# Sequence changes in a minibinder against a DUF1993 domain-containing protein

The target is a DUF1993 domain-containing protein from Erythrobacteraceae.

Target sequence: MSFSLYEAIVPTMIQILQAGQGWIASAKSCGIAEEELAQTRLIEDMLPFSYQARSMITHSVGAIEGARKGSFSPDLEEAPTDLETMRLALGAAENTMRALSKGEVDSFIDGEMHFTFPAREIDIPFATEDFLLSFSQPNFFFHATTAYGILRMKGVKLGKTAFMGQLRTTLS

Starting binder sequence: EKVYEVEIKAKDKEEAYKLIDAINKAYELAKKKYGPKAGKIFAYPRAFITPDGNALYLIKEKYIEEMERALEEVLGE

The two are predicted to dock like this:
Amino acid sequence: MSFSLYEAIVPTMIQILQAGQGWIASAKSCGIAEEELAQTRLIEDMLPFSYQARSMITHSVGAIEGARKGSFSPDLEEAPTDLETMRLALGAAENTMRALSKGEVDSFIDGEMHFTFPAREIDIPFATEDFLLSFSQPNFFFHATTAYGILRMKGVKLGKTAFMGQLRTTLS
Amino acid sequence: EKVYEVEIKAKDKEEAYKLIDAINKAYELAKKKYGPKAGKIFAYPRAFITPDGNALYLIKEKYIEEMERALEEVLGE
Repeated sequence: MSFSLYEAIVPTMIQILQAGQGWIASAKSCGIAEEELAQTRLIEDMLPFSYQARSMITHSVGAIEGARKGSFSPDLEEAPTDLETMRLALGAAENTMRALSKGEVDSFIDGEMHFTFPAREIDIPFATEDFLLSFSQPNFFFHATTAYGILRMKGVKLGKTAFMGQLRTTLS
Repeated sequence: EKVYEVEIKAKDKEEAYKLIDAINKAYELAKKKYGPKAGKIFAYPRAFITPDGNALYLIKEKYIEEMERALEEVLGE
């Protein structure tokens, strides 16, 4: 019926999580050296492919978990380095996002949550919808684009349409 | 090297979240035993909710029994 928070974030995150599985499938098809790829950085002061790809899950499924509990912190877990694990994890994340109801996501509106990083004594309050729209969504795309860019840099044949995945057209 | 998806059926949302908690605690027990490399050992140290409302986790083949033992410990059975 109405466009709200759910429509603003969930369908597009699903779209890009699904697309990312395809990028990884392409990387596997061309026989890329997986451990080398996992450690490849776009530039020295940016984190490697493994971190970039995993962060698509951090800023989608992890963001929703943060909204539920009222708190989100950086993901310090070591990222998987093999492509099959990452492909399966992105698929599981896509399916988790597909399991979300509009009612639950829209219920986050007017809530409060905190970005926290205790090691740095950081605690920043947000309206929950503003966290999802101004922190989570930009981070999700930043890391997705960076992961995609590293694959292109390593010679994986991917076009812009592979990045975009399945658009939501009105064609039937 | 093979990675498996293991799905545990839940009767409702409340049970699914309890299973997610148990799986995540099992990963934390593994981290205490194996140190910071536990994520590489088990595949991906995060549980997921499936569209059917079940719990799902990823595990490398040779560690399936270790994960099952950890889950039994956490669930208290």

Every structure and every judgement of binding below is a computed prediction, not a measurement.

## Step 1. F48->L and I49->Q

Checked in silico, F48->L with I49->Q looks like a large downgrade from the starting binder. In the binder's second strand, F48 lies against A92 and A93 of a target helix. Leucine keeps A92 and reaches V61 but leaves A93, and binder Y44 also loses target P80. Position 49 hydrogen-bonds to target T96 through its backbone, so glutamine keeps that bond while adding a side-chain contact. A broad ring may cover the two small alanines better than leucine does, although the paired edits cannot be judged separately. The starting binder remains the working design.

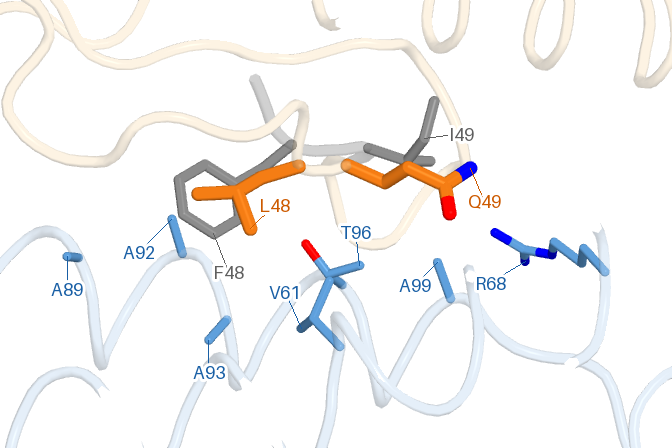
F48->L and I49->Q near target V61, A92, A93 and T96, with old side chains in gray, new ones in orange and target residues in blue. Throughout, dashed lines are the polar contacts of just the one model drawn; the text counts only contacts that most of the models share.

## Step 2. P36->K, G39->S and L58->I

The form carrying P36->K, G39->S and L58->I is predicted to grip the target more tightly. Loop residue P36 grazes target E78, whereas lysine makes no lasting contact. In the second helix, S39 now brushes E78, which glycine did not. In the third strand, isoleucine keeps leucine's nonpolar contacts with target L88 and A89.

Elsewhere, binder Y27 gains a hydrogen bond to target E77, while binder Y17 loses its bond to R68 and binder K40 stops resting against E78. These mixed changes single out no cause. All three edits enter the working design.

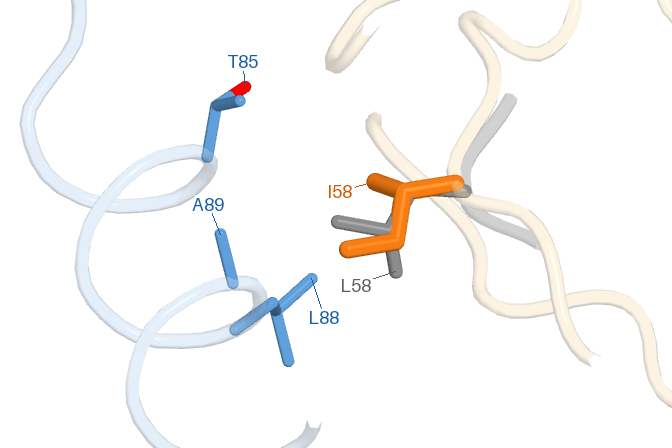
L58->I beside target T85, L88 and A89.

## Step 3. V3->Y and E5->F

Carrying V3->Y and E5->F, the binder is about unchanged in predicted binding. Both original residues sit in the first strand and touch target L88. Tyrosine instead reaches P80 and T85, and phenylalanine spreads over T85, L88 and A89.

The binder shifts, gaining backbone hydrogen bonds from its S39 to target E78 and from its A43 to target R54, but its I58 leaves L88. The rings appear to trade one fit for a comparable one, and neither is kept.

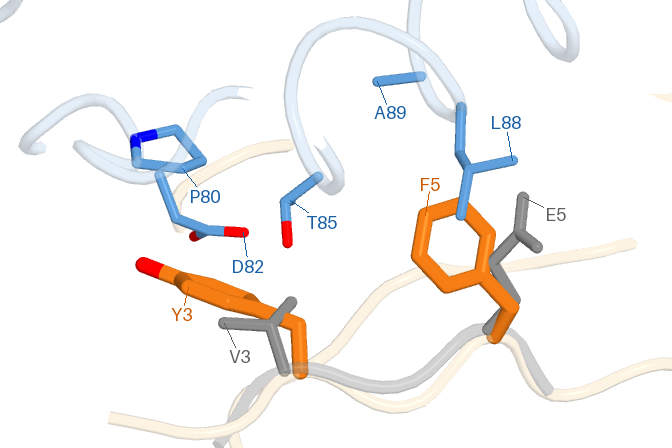
V3->Y and E5->F near target P80, T85, L88 and A89, with the old binder laid onto the new pose.

## Step 4. D12->S

D12->S leaves computed binding essentially flat against the working design. Neither aspartate nor serine in this binder loop makes a steady contact with the target, which probably explains why removing the charge matters so little. The edit is not retained.

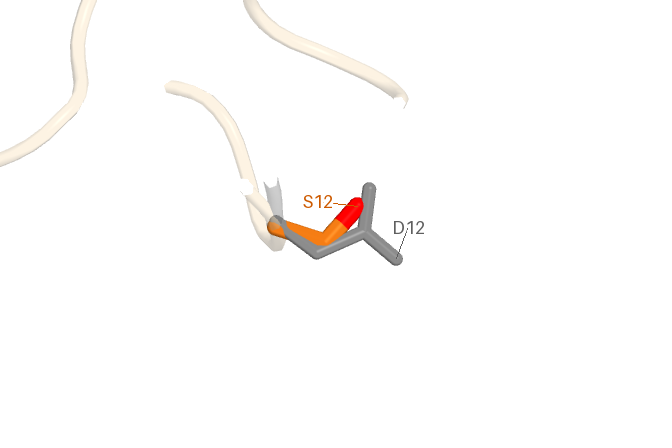
D12->S, with no target residue close enough to be drawn.

## Step 5. E5->A and T50->V

With E5->A and T50->V, the binder is expected to hold the target less firmly. Glutamate, whose side chain has a nonpolar stem, lies against target L88, and the shorter alanine only skims it. In the second strand, T50 lightly touches target A99, while valine settles against N95.

Binder Y44 and L56 gain contacts with target T85 and A92, respectively, yet the design is worse overall. Thinner cover of L88 is a plausible cause, as is the loss of the threonine hydroxyl. Both edits are dropped.

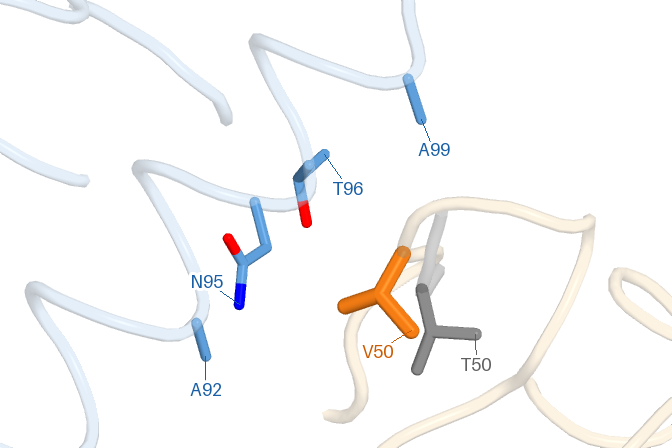
T50->V near target A92, N95, T96 and A99.

## Step 6. V74->A

In silico, V74->A looks like a wash. The position belongs to the binder's third helix, and neither side chain engages the target. Trimming it appears to leave the interface undisturbed, and the working design keeps valine.

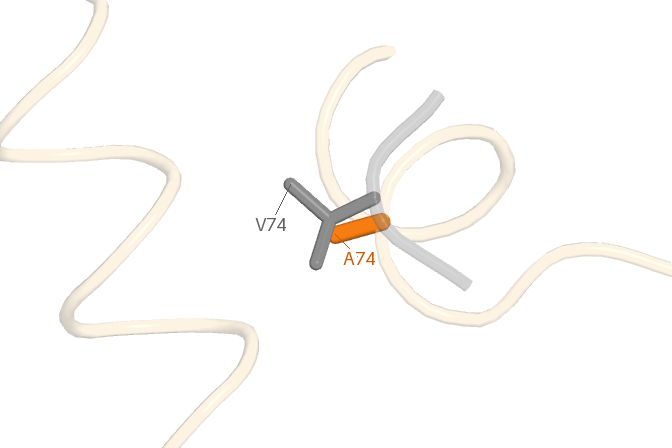
V74->A, with no target residue near enough to appear.

## Step 7. E5->H and A43->F

The form with E5->H and A43->F is predicted to grip the target far less tightly. The complex cannot be placed reliably, so its new contacts are unknown. In the working design, E5 meets target L88 and loop residue A43 sits against target T85. Since position 5 accepted a ring in step 3, crowding by the large phenylalanine at 43 is the likelier explanation, though histidine may contribute. Neither edit is kept.

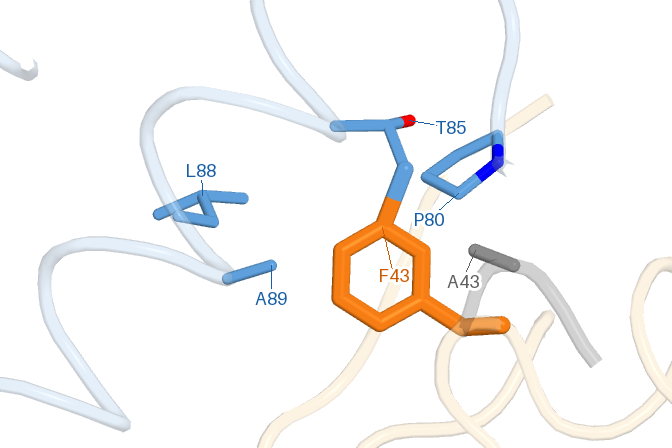
A43->F near target P80, T85, L88 and A89.

## Step 8. K36->L and I58->K

Carrying K36->L and I58->K, the binder is severely impaired in predicted binding, and its position on the target becomes uncertain. K36 has no regular target contact to lose, but I58 covers target L88 and A89. Lysine would bring a charge to this nonpolar patch, a likely penalty, although the edit is not tested alone. The working design stands.

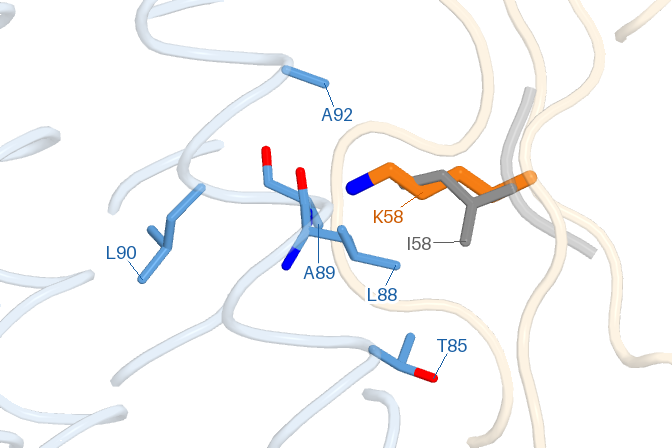
I58->K near target T85, L88, A89 and A92, with the variant laid onto the earlier design's pose.

## Step 9. K31->G and I49->L

K31->G with I49->L leaves computed binding about level. Glycine in the first helix removes the salt bridge from K31 to target E77, and binder Y27 loses its hydrogen bond to the same residue. Binder E28 also ceases to lie near E77, and relief of that like-charge pairing may offset the losses. Leucine at 49 preserves the backbone bond to target T96. Neither edit is carried forward.

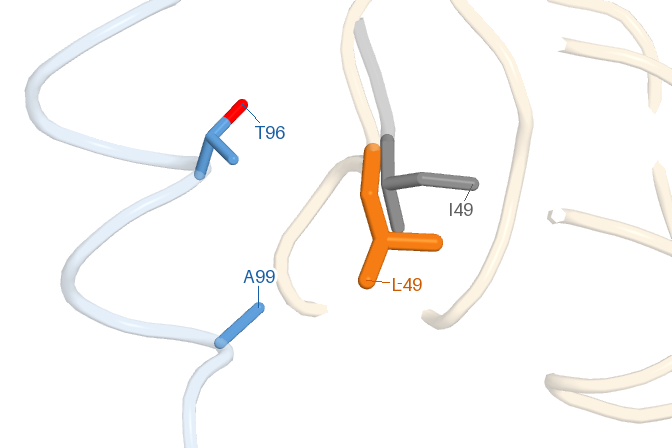
I49->L beside target T96 and A99.

## Step 10. Y27->F

With Y27->F, the binder is expected to hold the target about as firmly. Tyrosine in the first helix both touches and hydrogen-bonds to target E77. Phenylalanine lacks the hydroxyl and keeps neither interaction. Together with step 9, this suggests that bonds to this loop glutamate add little, perhaps because water satisfies it equally well. Tyrosine stays.

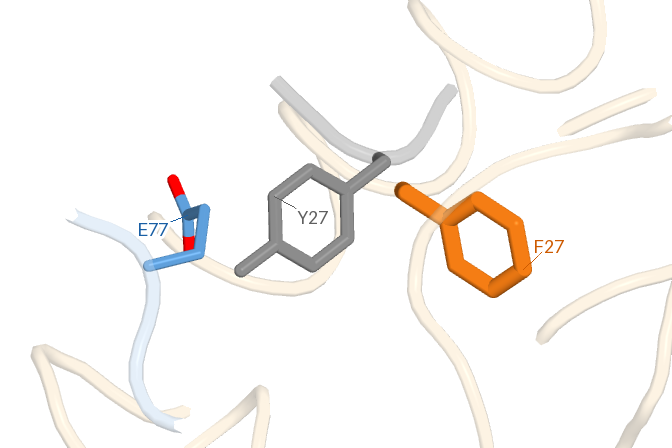
Y27->F and target E77.

## Step 11. R46->K and A47->G

Checked in silico, R46->K with A47->G looks like an upgrade. Both positions lie in the binder loop leading into the second strand. Lysine preserves arginine's salt bridge with E65 on a target helix, and neither residue at 47 makes a steady target contact. The contacts therefore do not explain the gain, though glycine may let the loop settle more comfortably. Both edits join the working design.

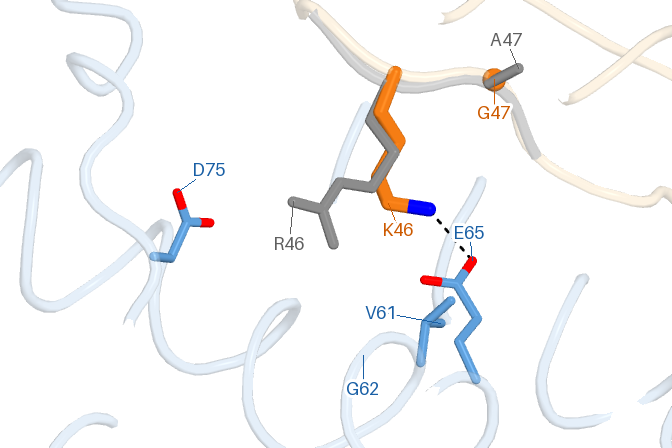
R46->K and A47->G near target V61, G62, E65 and D75.

## Step 12. E5->P and I58->K

The form bearing E5->P and I58->K is predicted to grip the target much less tightly, and no dependable arrangement of the complex emerges. Both original residues contact target L88, and I58 also meets A89. Proline lacks the backbone amide hydrogen used in strand pairing and may distort the binder's sheet. Lysine at 58 accompanies a large loss for the second time, strengthening the inference that this site needs a nonpolar residue. Both edits are discarded.

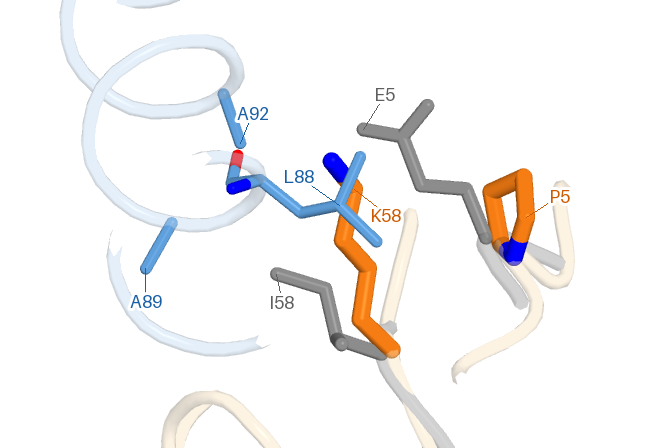
I58->K and E5->P near target L88, A89 and A92, with the variant laid onto the earlier design's pose.

## Step 13. E5->N, K46->R and L56->F

Carrying E5->N, K46->R and L56->F, the binder is greatly impaired in predicted binding. No trustworthy pose is available to compare with the existing contacts: E5 with target L88, K46 with E65, and a light touch from third-strand L56 to A92.

Arginine formed the E65 salt bridge in earlier designs, so it seems an unlikely sole cause. Asparagine may cover L88 poorly, or phenylalanine may be too bulky at 56. None of the three is kept.

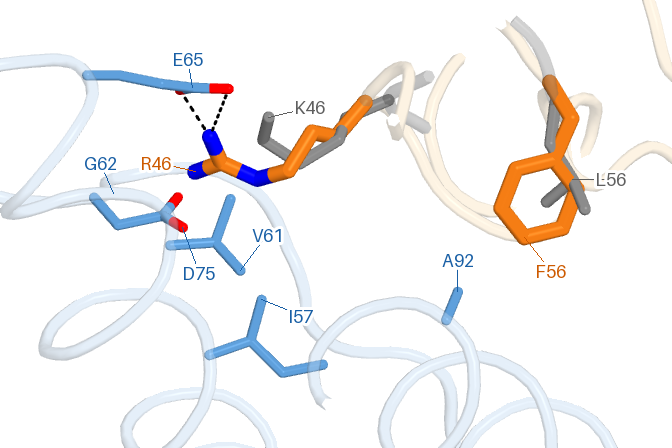
K46->R and L56->F near target I57, V61, E65 and A92.

## Step 14. A43->G

A43->G raises computed binding above that of the working design. Alanine in this binder loop grazes target P80 and T85. Glycine retains only the light contact with T85, while binder K40 gains a contact with target T81.

As the only edit, glycine can take the credit. Losing the methyl group may give the loop room or freedom to fit the target, a reading consistent with the large loss when phenylalanine occupied this position in step 7. The edit enters the working design.

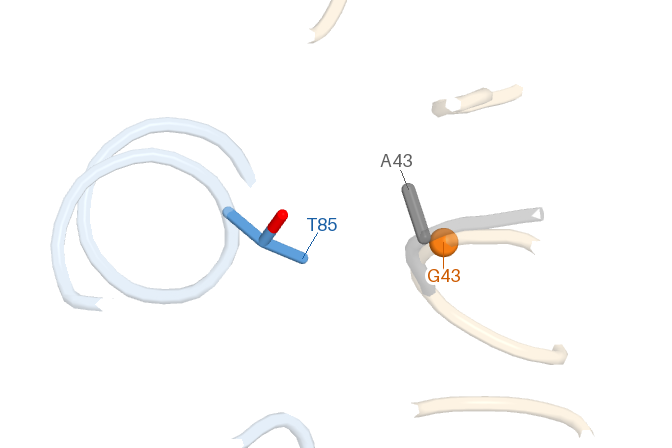
A43->G beside target T85.

## Step 15. N24->D, I49->L and K62->S

With N24->D, I49->L and K62->S, the binder is expected to hold the target about as firmly. Positions 24 and 62, in the first and third helices, make no steady target contact before or after. Leucine again keeps the backbone bond to target T96 and here also reaches A99, while binder K46 gains a contact with target V61. These additions bring no clear benefit, and the edits are not retained.

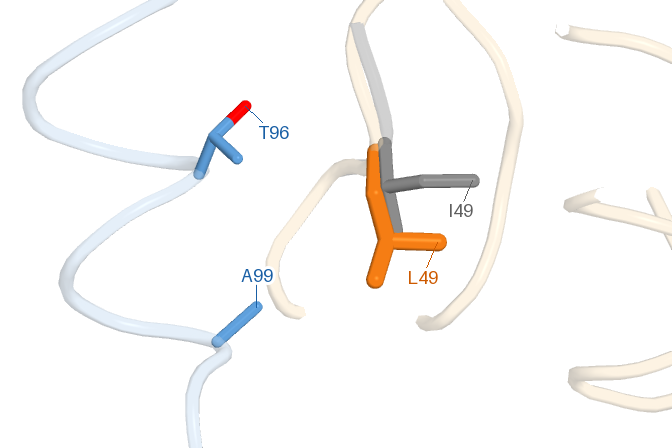
I49->L near target T96 and A99.

## The final design and what the target favors

The best design is the one from step 14, which carries P36->K, G39->S, A43->G, R46->K, A47->G and L58->I. Its interface is modelled with confidence, and its predicted binding is far better than that of the starting binder.

Final binder sequence: EKVYEVEIKAKDKEEAYKLIDAINKAYELAKKKYGKKASKIFGYPKGFITPDGNALYIIKEKYIEEMERALEEVLGE

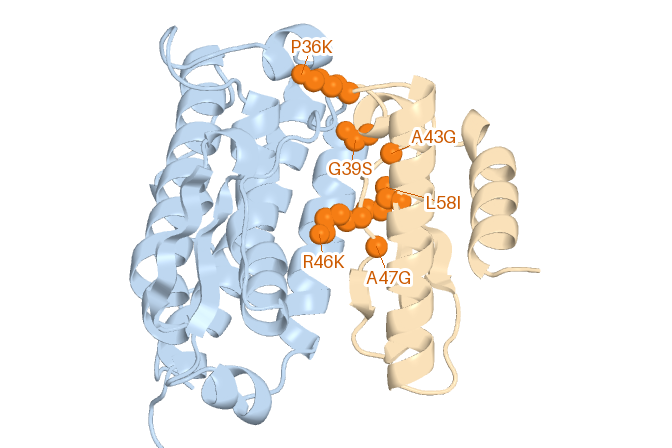
The whole final complex, with the target in pale blue, the binder in pale orange and side chains that differ from the start as orange spheres.

The predictions favor nonpolar cover of the target helix running through L88, A89, A92 and A93. Binder I58 covers the first two and F48 the last two, while V3 and E5 add contacts with L88. Binder Y44, which is never varied, spans target R54, I57, P80 and A89. Position 49 bonds to target T96 through its backbone and accepts isoleucine or leucine. In the loop, the favored residues are glycine at 43 and, as a pair, lysine at 46 with glycine at 47, the lysine facing target E65.

Around this core, binder S39 hydrogen-bonds to the backbone of target E78, and binder K40 and K60 form salt bridges with target E35 and D82, although their individual worth is untested. Bonds to target E77 appear dispensable, and edits away from the interface alone change little.

The predictions argue against a charge at binder position 58, bulk at 43 or 56, leucine at 48 together with glutamine at 49, and short or strand-breaking residues at 5. Each of these cautions comes from combined edits, so the blame placed on any one residue remains an inference.